Researcher: The target is an amino acid-binding protein from Blautia.

Target sequence: MFIEQLSIFLENRPGKLKGIADALKENQINIISLGLSDTTDYGIARMIVSDSARAKQVLLEKGYTAVLTPVLVVELQQEVGALSRIMDTLSAKGLNLEYMYALVTGKEGGAMVVKTSDQARTYQTLKDAGMKMFSEEELNDLKK

Starting binder: SEEEKKRKELLEEVKELVKELREERKKAKPSDKGKVMAQFQVKIAIAMQKYSGMSKELVNEVYDIEFDAYEKVLAEN

Predicted complex (target, then binder):
């Protein structure tokens, strides 16, 4: 149902991003999906990774601020307007999209990582609209 | 090959989006930097969606480009 997303907060001096990639690689943790954001005060790297609990532990030990956040991974059909349909469906129910980013599944169309302020309502809304959302088990082949 | 042609086209599109990101972020007010980055992420998602059947290697190449661009963008603050 919900997927664990790794969020890494990149405070005022973000020149340490190389260490994140190196730490994950050294621990045989794959980055499956990456979404980057930038605020006035700091950056945020958001990821779906092959082992989120271990990734969080490794990054905390190296001095990064890292948290896990439940998100939805929504299947996209390979058709014109698939992305717009997700956004329209959420908007029609008054759900505010906080962010989204791509996740490549190896299948046509791919998927989107989606986060709103009300994830339970978002899940039900998208399910009622006939959209498939991935479970952790369904993503396991991508994590290898 | 057709696969290599698709790879080349995707990587060129991603590199052009990175160039656009850096230019737009330089022009943006501090309060709009988040919006510029969000628009970049949407454009990356659209570009990747066009290339169904991408290998893990190609996906990782795109992520390496994104990660490098983001590190440079943050360093420019």
């Amino acid at each position: 149902m919900f997927i664990e997303q790794l969020s890494i907060f990149l405070e005022n001096r973000p020149g340490k991003l190389k260490g994140i990639a190196d730490a994950l690689k050294e621990n045989q943790i794959n980055i499956i999906s990456l979404g980057l954001s930038d605020t006035t005060d700091y950056g945020i790297a958001r990821m779906i990774v092959s082992d989120s609990a271990r990734a969080k532990q490794v990054l905390l030990e190296k001095g990064y601020t890292a948290v896990l956040t439940p998100v939805l991974v929504v299947e996209l059909q390979q058709e014109v307007g698939a992305l717009s349909r997700i956004m329209d469906t959420l908007s029609a129910k008054g759900l505010n999209l906080e962010y989204m980013y791509a996740l490549v599944t190896g299948k046509e169309g791919g998927a989107m990582v989606v986060k709103t302020s009300d994830q339970a309502r978002t899940y039900q809304t998208l399910k009622d609209a006939g959209m498939k959302m991935f479970s952790e088990e369904e993503l396991n082949d991508l994590k290898k | 090959s057709e696969e290599e042609k698709k790879r080349k086209e995707l990587l060129e599109e991603v590199k052009e989006l990175v160039k656009e990101l850096r230019e737009e972020r330089k022009k943006a007010k501090p309060s709009d930097k988040g919006k510029v980055m969000a628009q970049f992420q949407v454009k990356i998602a659209i570009a990747m969606q066009k290339y169904s059947g991408m290998s893990k290697e190609l996906v990782n190449e795109v992520y390496d480009i994104e990660f490098d661009a983001y590190e440079k963008v943050l360093a420019e603050n």

Modeller: All structures and binding effects here come from computation rather than measurement.

Researcher: The first step is Q49M/S52A/Y63I in the binder. Q49 rests against target G109 and S52 against target E108, while Y63 covers target I31 through L34 and hydrogen-bonds to I32's backbone. Gain, loss or no change?

Modeller: A predicted gain, so this becomes the template, the design we build on. M49 meets target L76, A52 grazes target Q78, and I63 keeps target I31 and I32. Nonpolar side chains may suit these surfaces, but no single mutation can take the credit.

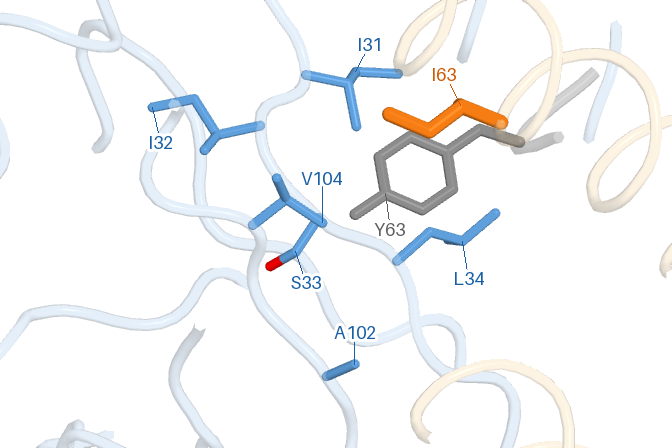
Y63I beside target I31, I32 and L34, with the old side chain gray, the new one orange and target residues blue. Only one of the repeated predictions is pictured each time, with dashes for its possible hydrogen bonds; some don't hold up in repeat predictions, and the text doesn't count them.

Researcher: In helix 2, V42 skims target L83 and M100. In helix 3, F67 contacts target L17, A21, I31, L34 and M47. What's the verdict on V42A/F67V?

Modeller: Favourable: predicted binding improves, and both are kept. A42 has no steady contact, V67 sits against target L17 and K18, and binder D64 gains a salt bridge to target K25. Smaller side chains may let the helices settle better.

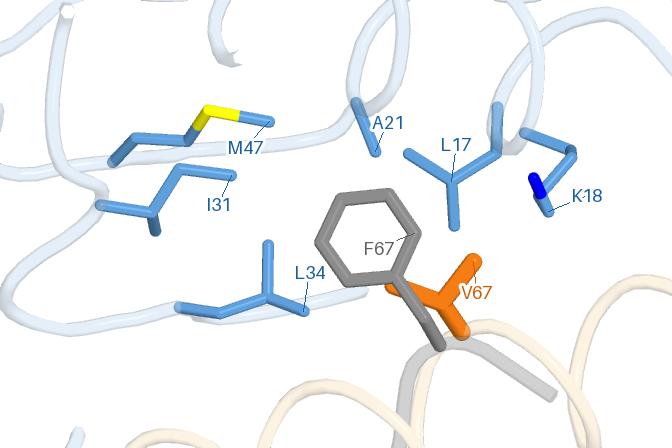
F67V with target L17, K18, A21 and L34.

Researcher: M49, in helix 2, now touches target L76 and A102. Which direction does binding move with M49L?

Modeller: Upward in the prediction, so L49 joins the template. It contacts target L76 and G110. Leucine is less flexible than methionine and may give up less freedom on binding.

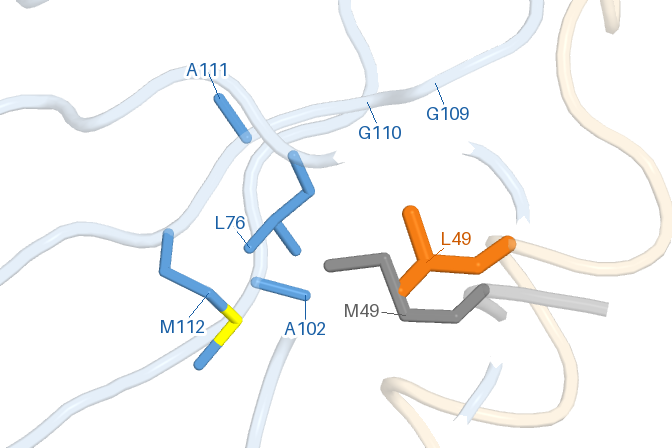
M49L near target L76, A102 and G110.

Researcher: E66, in helix 3, only brushes target L34 and L36. Gain, loss or no change from E66Q?

Modeller: A computed gain, and it carries forward. Q66 brushes the same pair, so contacts don't explain it. Removing a charge beside two leucines might help.

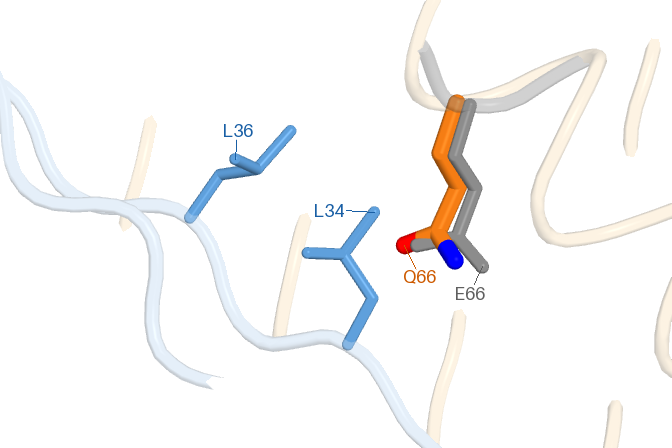
E66Q beside target L34 and L36.

Researcher: M54, in the loop between helices 2 and 3, leans on target V104. What's the verdict on M54F?

Modeller: Unfavourable, with much weaker predicted binding, so the template stands. F54 still touches target V104, leaving no clear explanation in the contacts. A rigid ring may fit less well than a flexible chain.

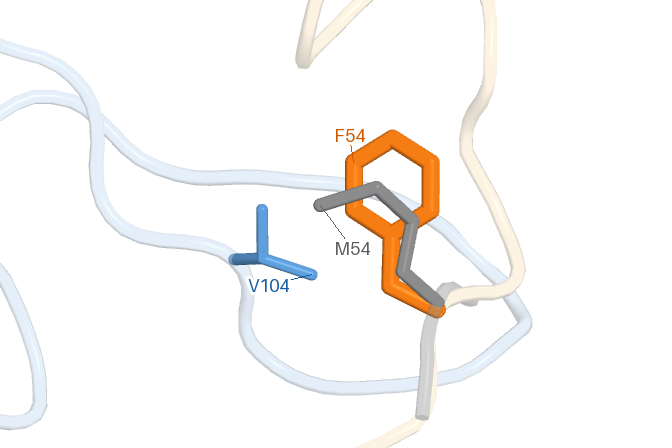
M54F next to target V104.

Researcher: L49 lies against target L76 and G110. Which direction does binding move with the reversal L49M?

Modeller: Downward, as modelled, so L49 stays. M49 keeps target G110 but loses L76, although binder G34 gains a backbone hydrogen bond with target D38. This again suggests that leucine's shape fits better.

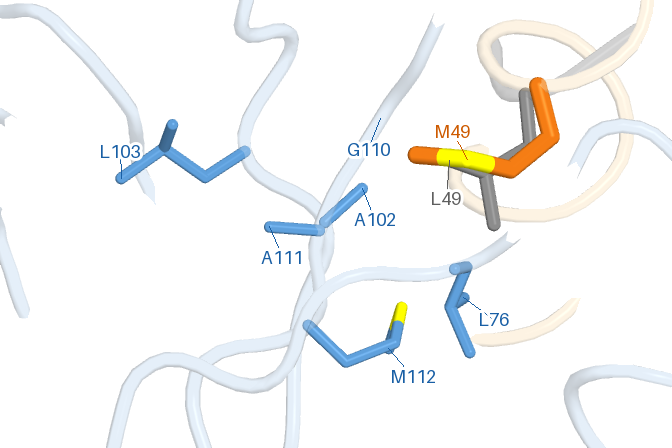
L49M among target L76, A102, G110 and M112.

Researcher: L74, late in helix 3, touches target loop residues R13 and P14. Gain, loss or no change from L74F?

Modeller: A large predicted loss, and we keep leucine. F74 trades both contacts for target N12. The ring may be too bulky to lie along that loop.

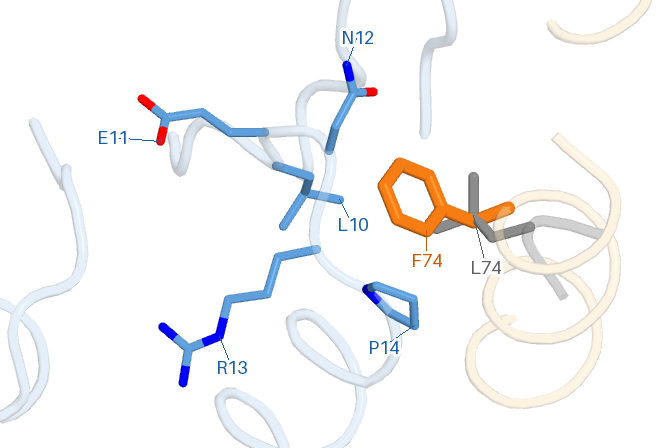
L74F by target N12, R13 and P14.

Researcher: R25, in helix 1, forms a salt bridge with target D38, and L49 contacts target L76 and G110. What's the verdict on R25Y/L49M?

Modeller: Strongly unfavourable in the prediction, so neither is kept. Y25 touches and hydrogen-bonds to target D38, while M49 retains only target L76. L49M alone costs less, which suggests that neutral tyrosine is a poor substitute for arginine's charge.

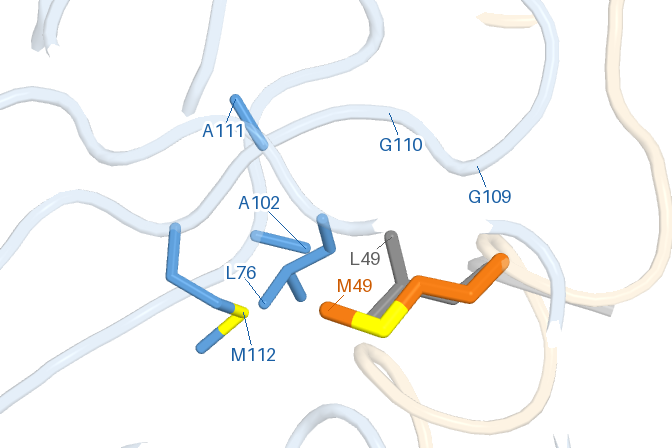
L49M with target L76, G109 and G110.

Researcher: M54 rests on target V104, and K56, in helix 3, hydrogen-bonds to the backbone of target K144. Which direction does binding move with M54K/K56E?

Modeller: Downward, as computed, leaving the template unchanged. K54 has no stable partner and E56 just grazes target N30. The lost nonpolar contact, the lost hydrogen bond or both could be responsible.

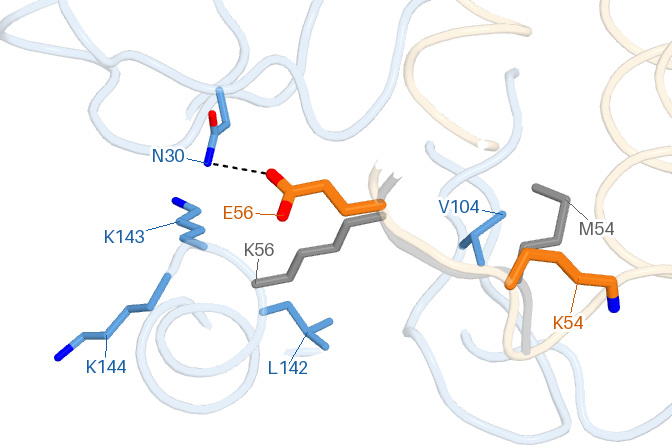
M54K/K56E with target N30, V104 and K144.

Researcher: E71, in helix 3, touches target P14, G15 and K18, and hydrogen-bonds to the backbone of G15, L17 and K18. Gain, loss or no change from E71Q?

Modeller: A large modelled loss, so E71 remains. Of those hydrogen bonds, Q71 keeps only the one to target K18. A target helix begins here, and its exposed backbone NH groups probably favour a negative carboxylate over a neutral amide.

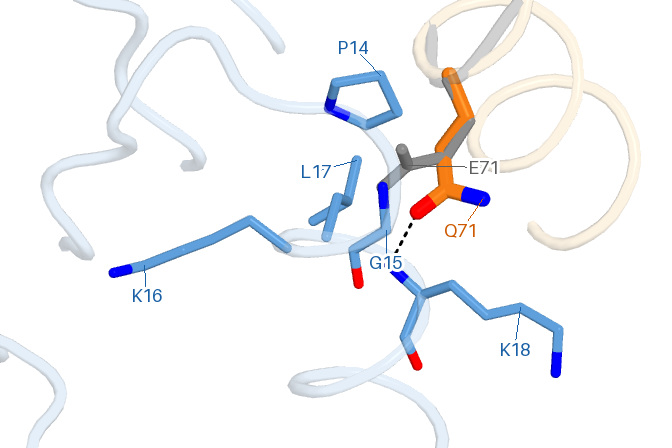
E71Q beside target G15, L17 and K18.

Researcher: And what's the verdict on E71I, replacing that same backbone-bonded glutamate?

Modeller: Unfavourable, with far weaker binding expected, so it is dropped. I71 touches target L17 and K18, but its side chain cannot hydrogen-bond. Nonpolar contact apparently cannot replace the glutamate's capping of that helix.

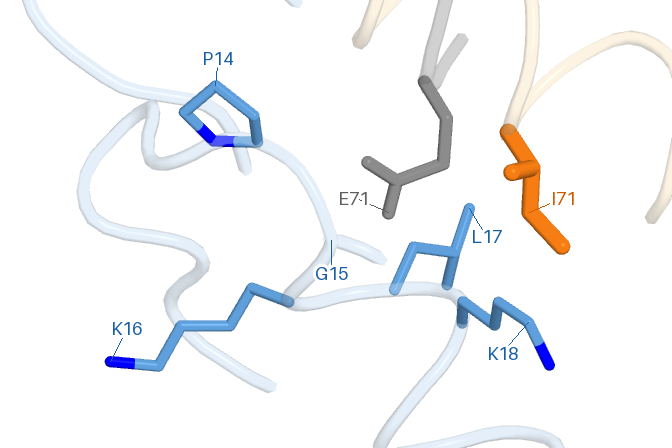
E71I alongside target P14 through K18.

Researcher: M37, in helix 2, lies across target strand residues L36, S37 and D38. Which direction does binding move with M37L?

Modeller: Upward, by prediction, and L37 enters the template. It touches the same three residues, while binder Y70 gains a hydrogen bond to target D38 and loses contact with target L10. The benefit could come from that shift or from leucine's lower flexibility.

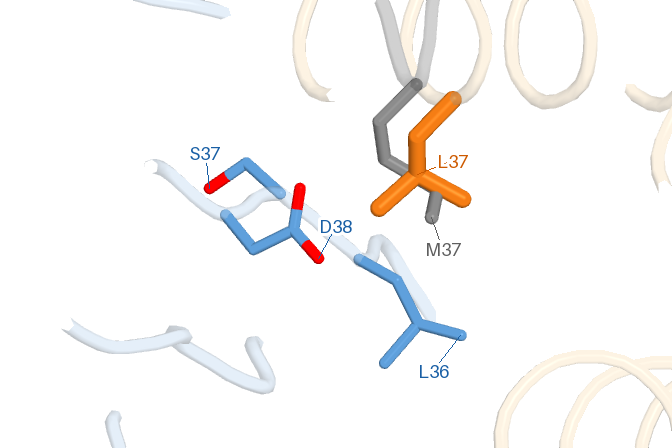
M37L with target L36, S37 and D38.

Researcher: R25 pairs with target D38. In helix 2, I44 has no lasting target contact and M48 touches target V104. Gain, loss or no change from R25Y/I44L/M48L?

Modeller: A predicted loss, so the template holds. Y25 has a hydrogen bond in place of the salt bridge, L44 still lacks a partner, and L48 keeps target V104. Binder Y70 also loses its hold on target D38. Disruption around D38 is a plausible cause, though these mutations aren't separated.

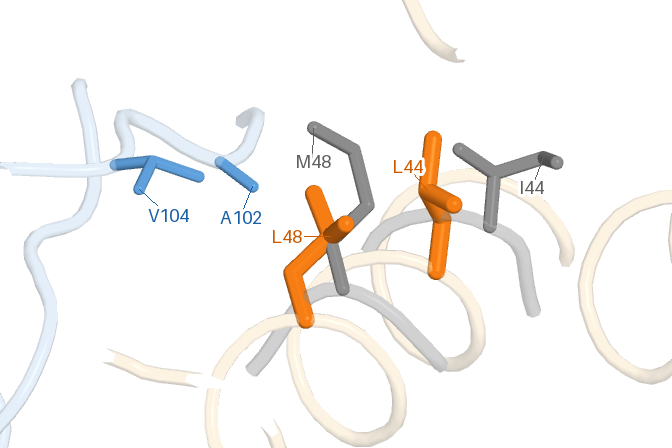
I44L/M48L with target A102 and V104.

Researcher: I63, in helix 3, now sits against target I31 and L34. What's the verdict on I63T?

Modeller: Unfavourable: computed binding is much weaker, and I63 stays. T63 reaches the same pair, but probably places a polar hydroxyl in a hydrophobic patch. Binder L74 and A75 also lose contact with target R13 and P14, respectively.

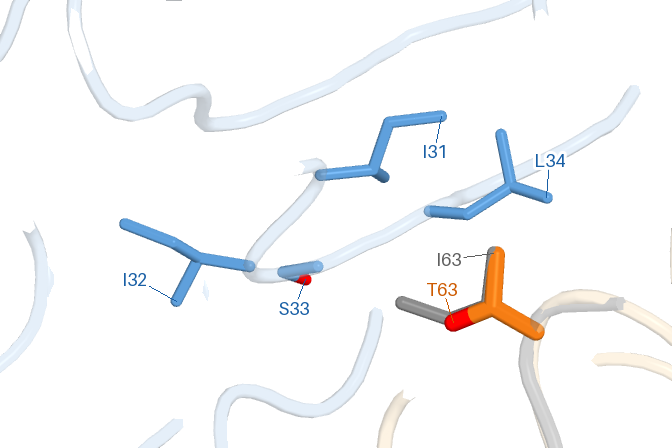
I63T near target I31 and L34.

Researcher: I44 makes no steady target contact, and loop residue G53 skims target G106 and K107. Which direction does binding move with I44L/G53P?

Modeller: Upward in the model, and both join the template. L44 still has no steady partner, while P53 meets target K107 and E108. Target V104 gains a contact with binder A52 and a backbone hydrogen bond with binder M54. Proline may hold the loop in a useful shape, though I44L could contribute.

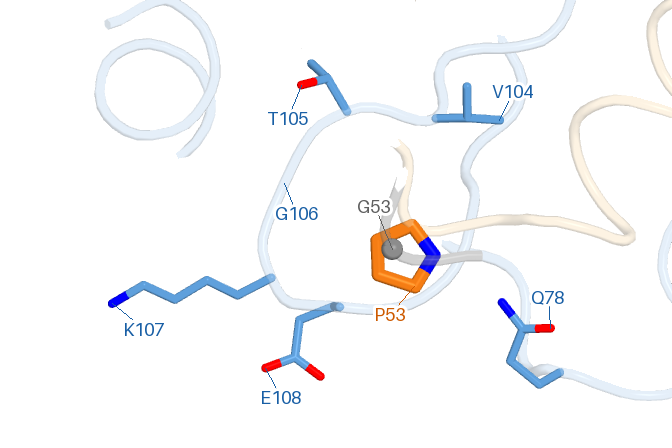
G53P beside target V104, K107 and E108.

Researcher: L49 now nestles among target L76, A102, G110 and M112. Gain, loss or no change from L49E?

Modeller: A large predicted loss, so L49 is retained. E49 keeps only target L76. Burying a charge in this mostly nonpolar pocket is probably costly.

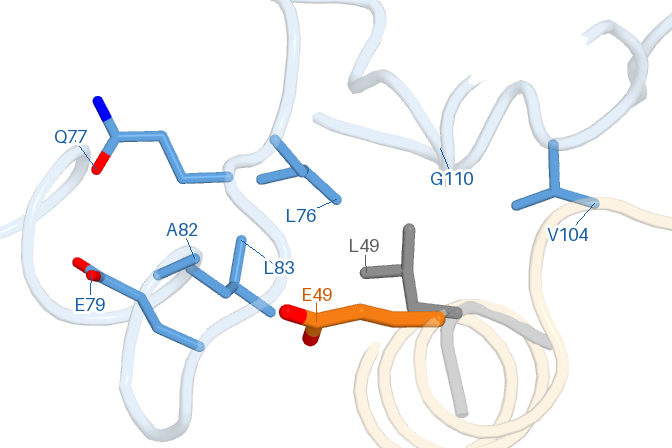
L49E with target L76, L83 and G110.

Researcher: Which design is best overall?

Modeller: The template after I44L/G53P, predicted to bind far better than the start, with a confidently modelled interface. It carries M37L/V42A/I44L/Q49L/S52A/G53P/Y63I/E66Q/F67V.

Final binder: SEEEKKRKELLEEVKELVKELREERKKAKPSDKGKVLAQFQAKLAIAMLKYAPMSKELVNEVIDIQVDAYEKVLAEN

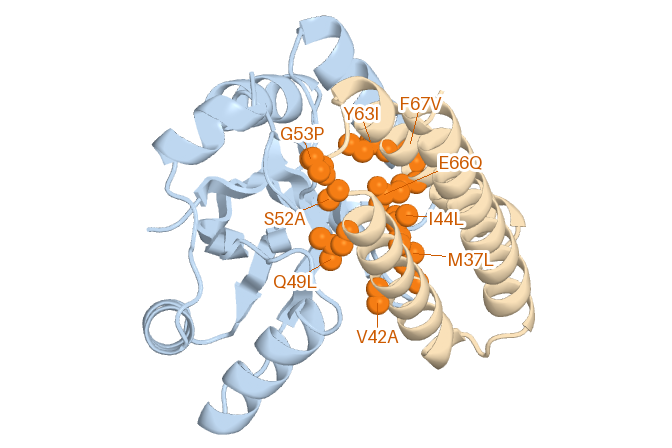
The final complex, with the target pale blue, the binder pale orange and side chains that differ from the start as orange spheres.

Researcher: What does this target want from a binder?

Modeller: The predictions favour aliphatic side chains of modest size: binder L49 in the pocket around target L76, I63 on target I31 and L34, L37 along target L36 to D38, and L74 by target P14. Binder V67 and P53 also make contacts, though each arrives with another mutation. In the loop, flexible M54 suits target V104.

Among polar groups, they favour binder E71 capping the target backbone at G15, L17 and K18, neutral Q66 beside target L34, and probably R25 paired with target D38. Binder Y70 contacts target L17, L36 and D38, but no step tests it.

They disfavour phenylalanine at binder positions 54 and 74, methionine or glutamate at 49, threonine at 63, and losing the carboxylate at 71.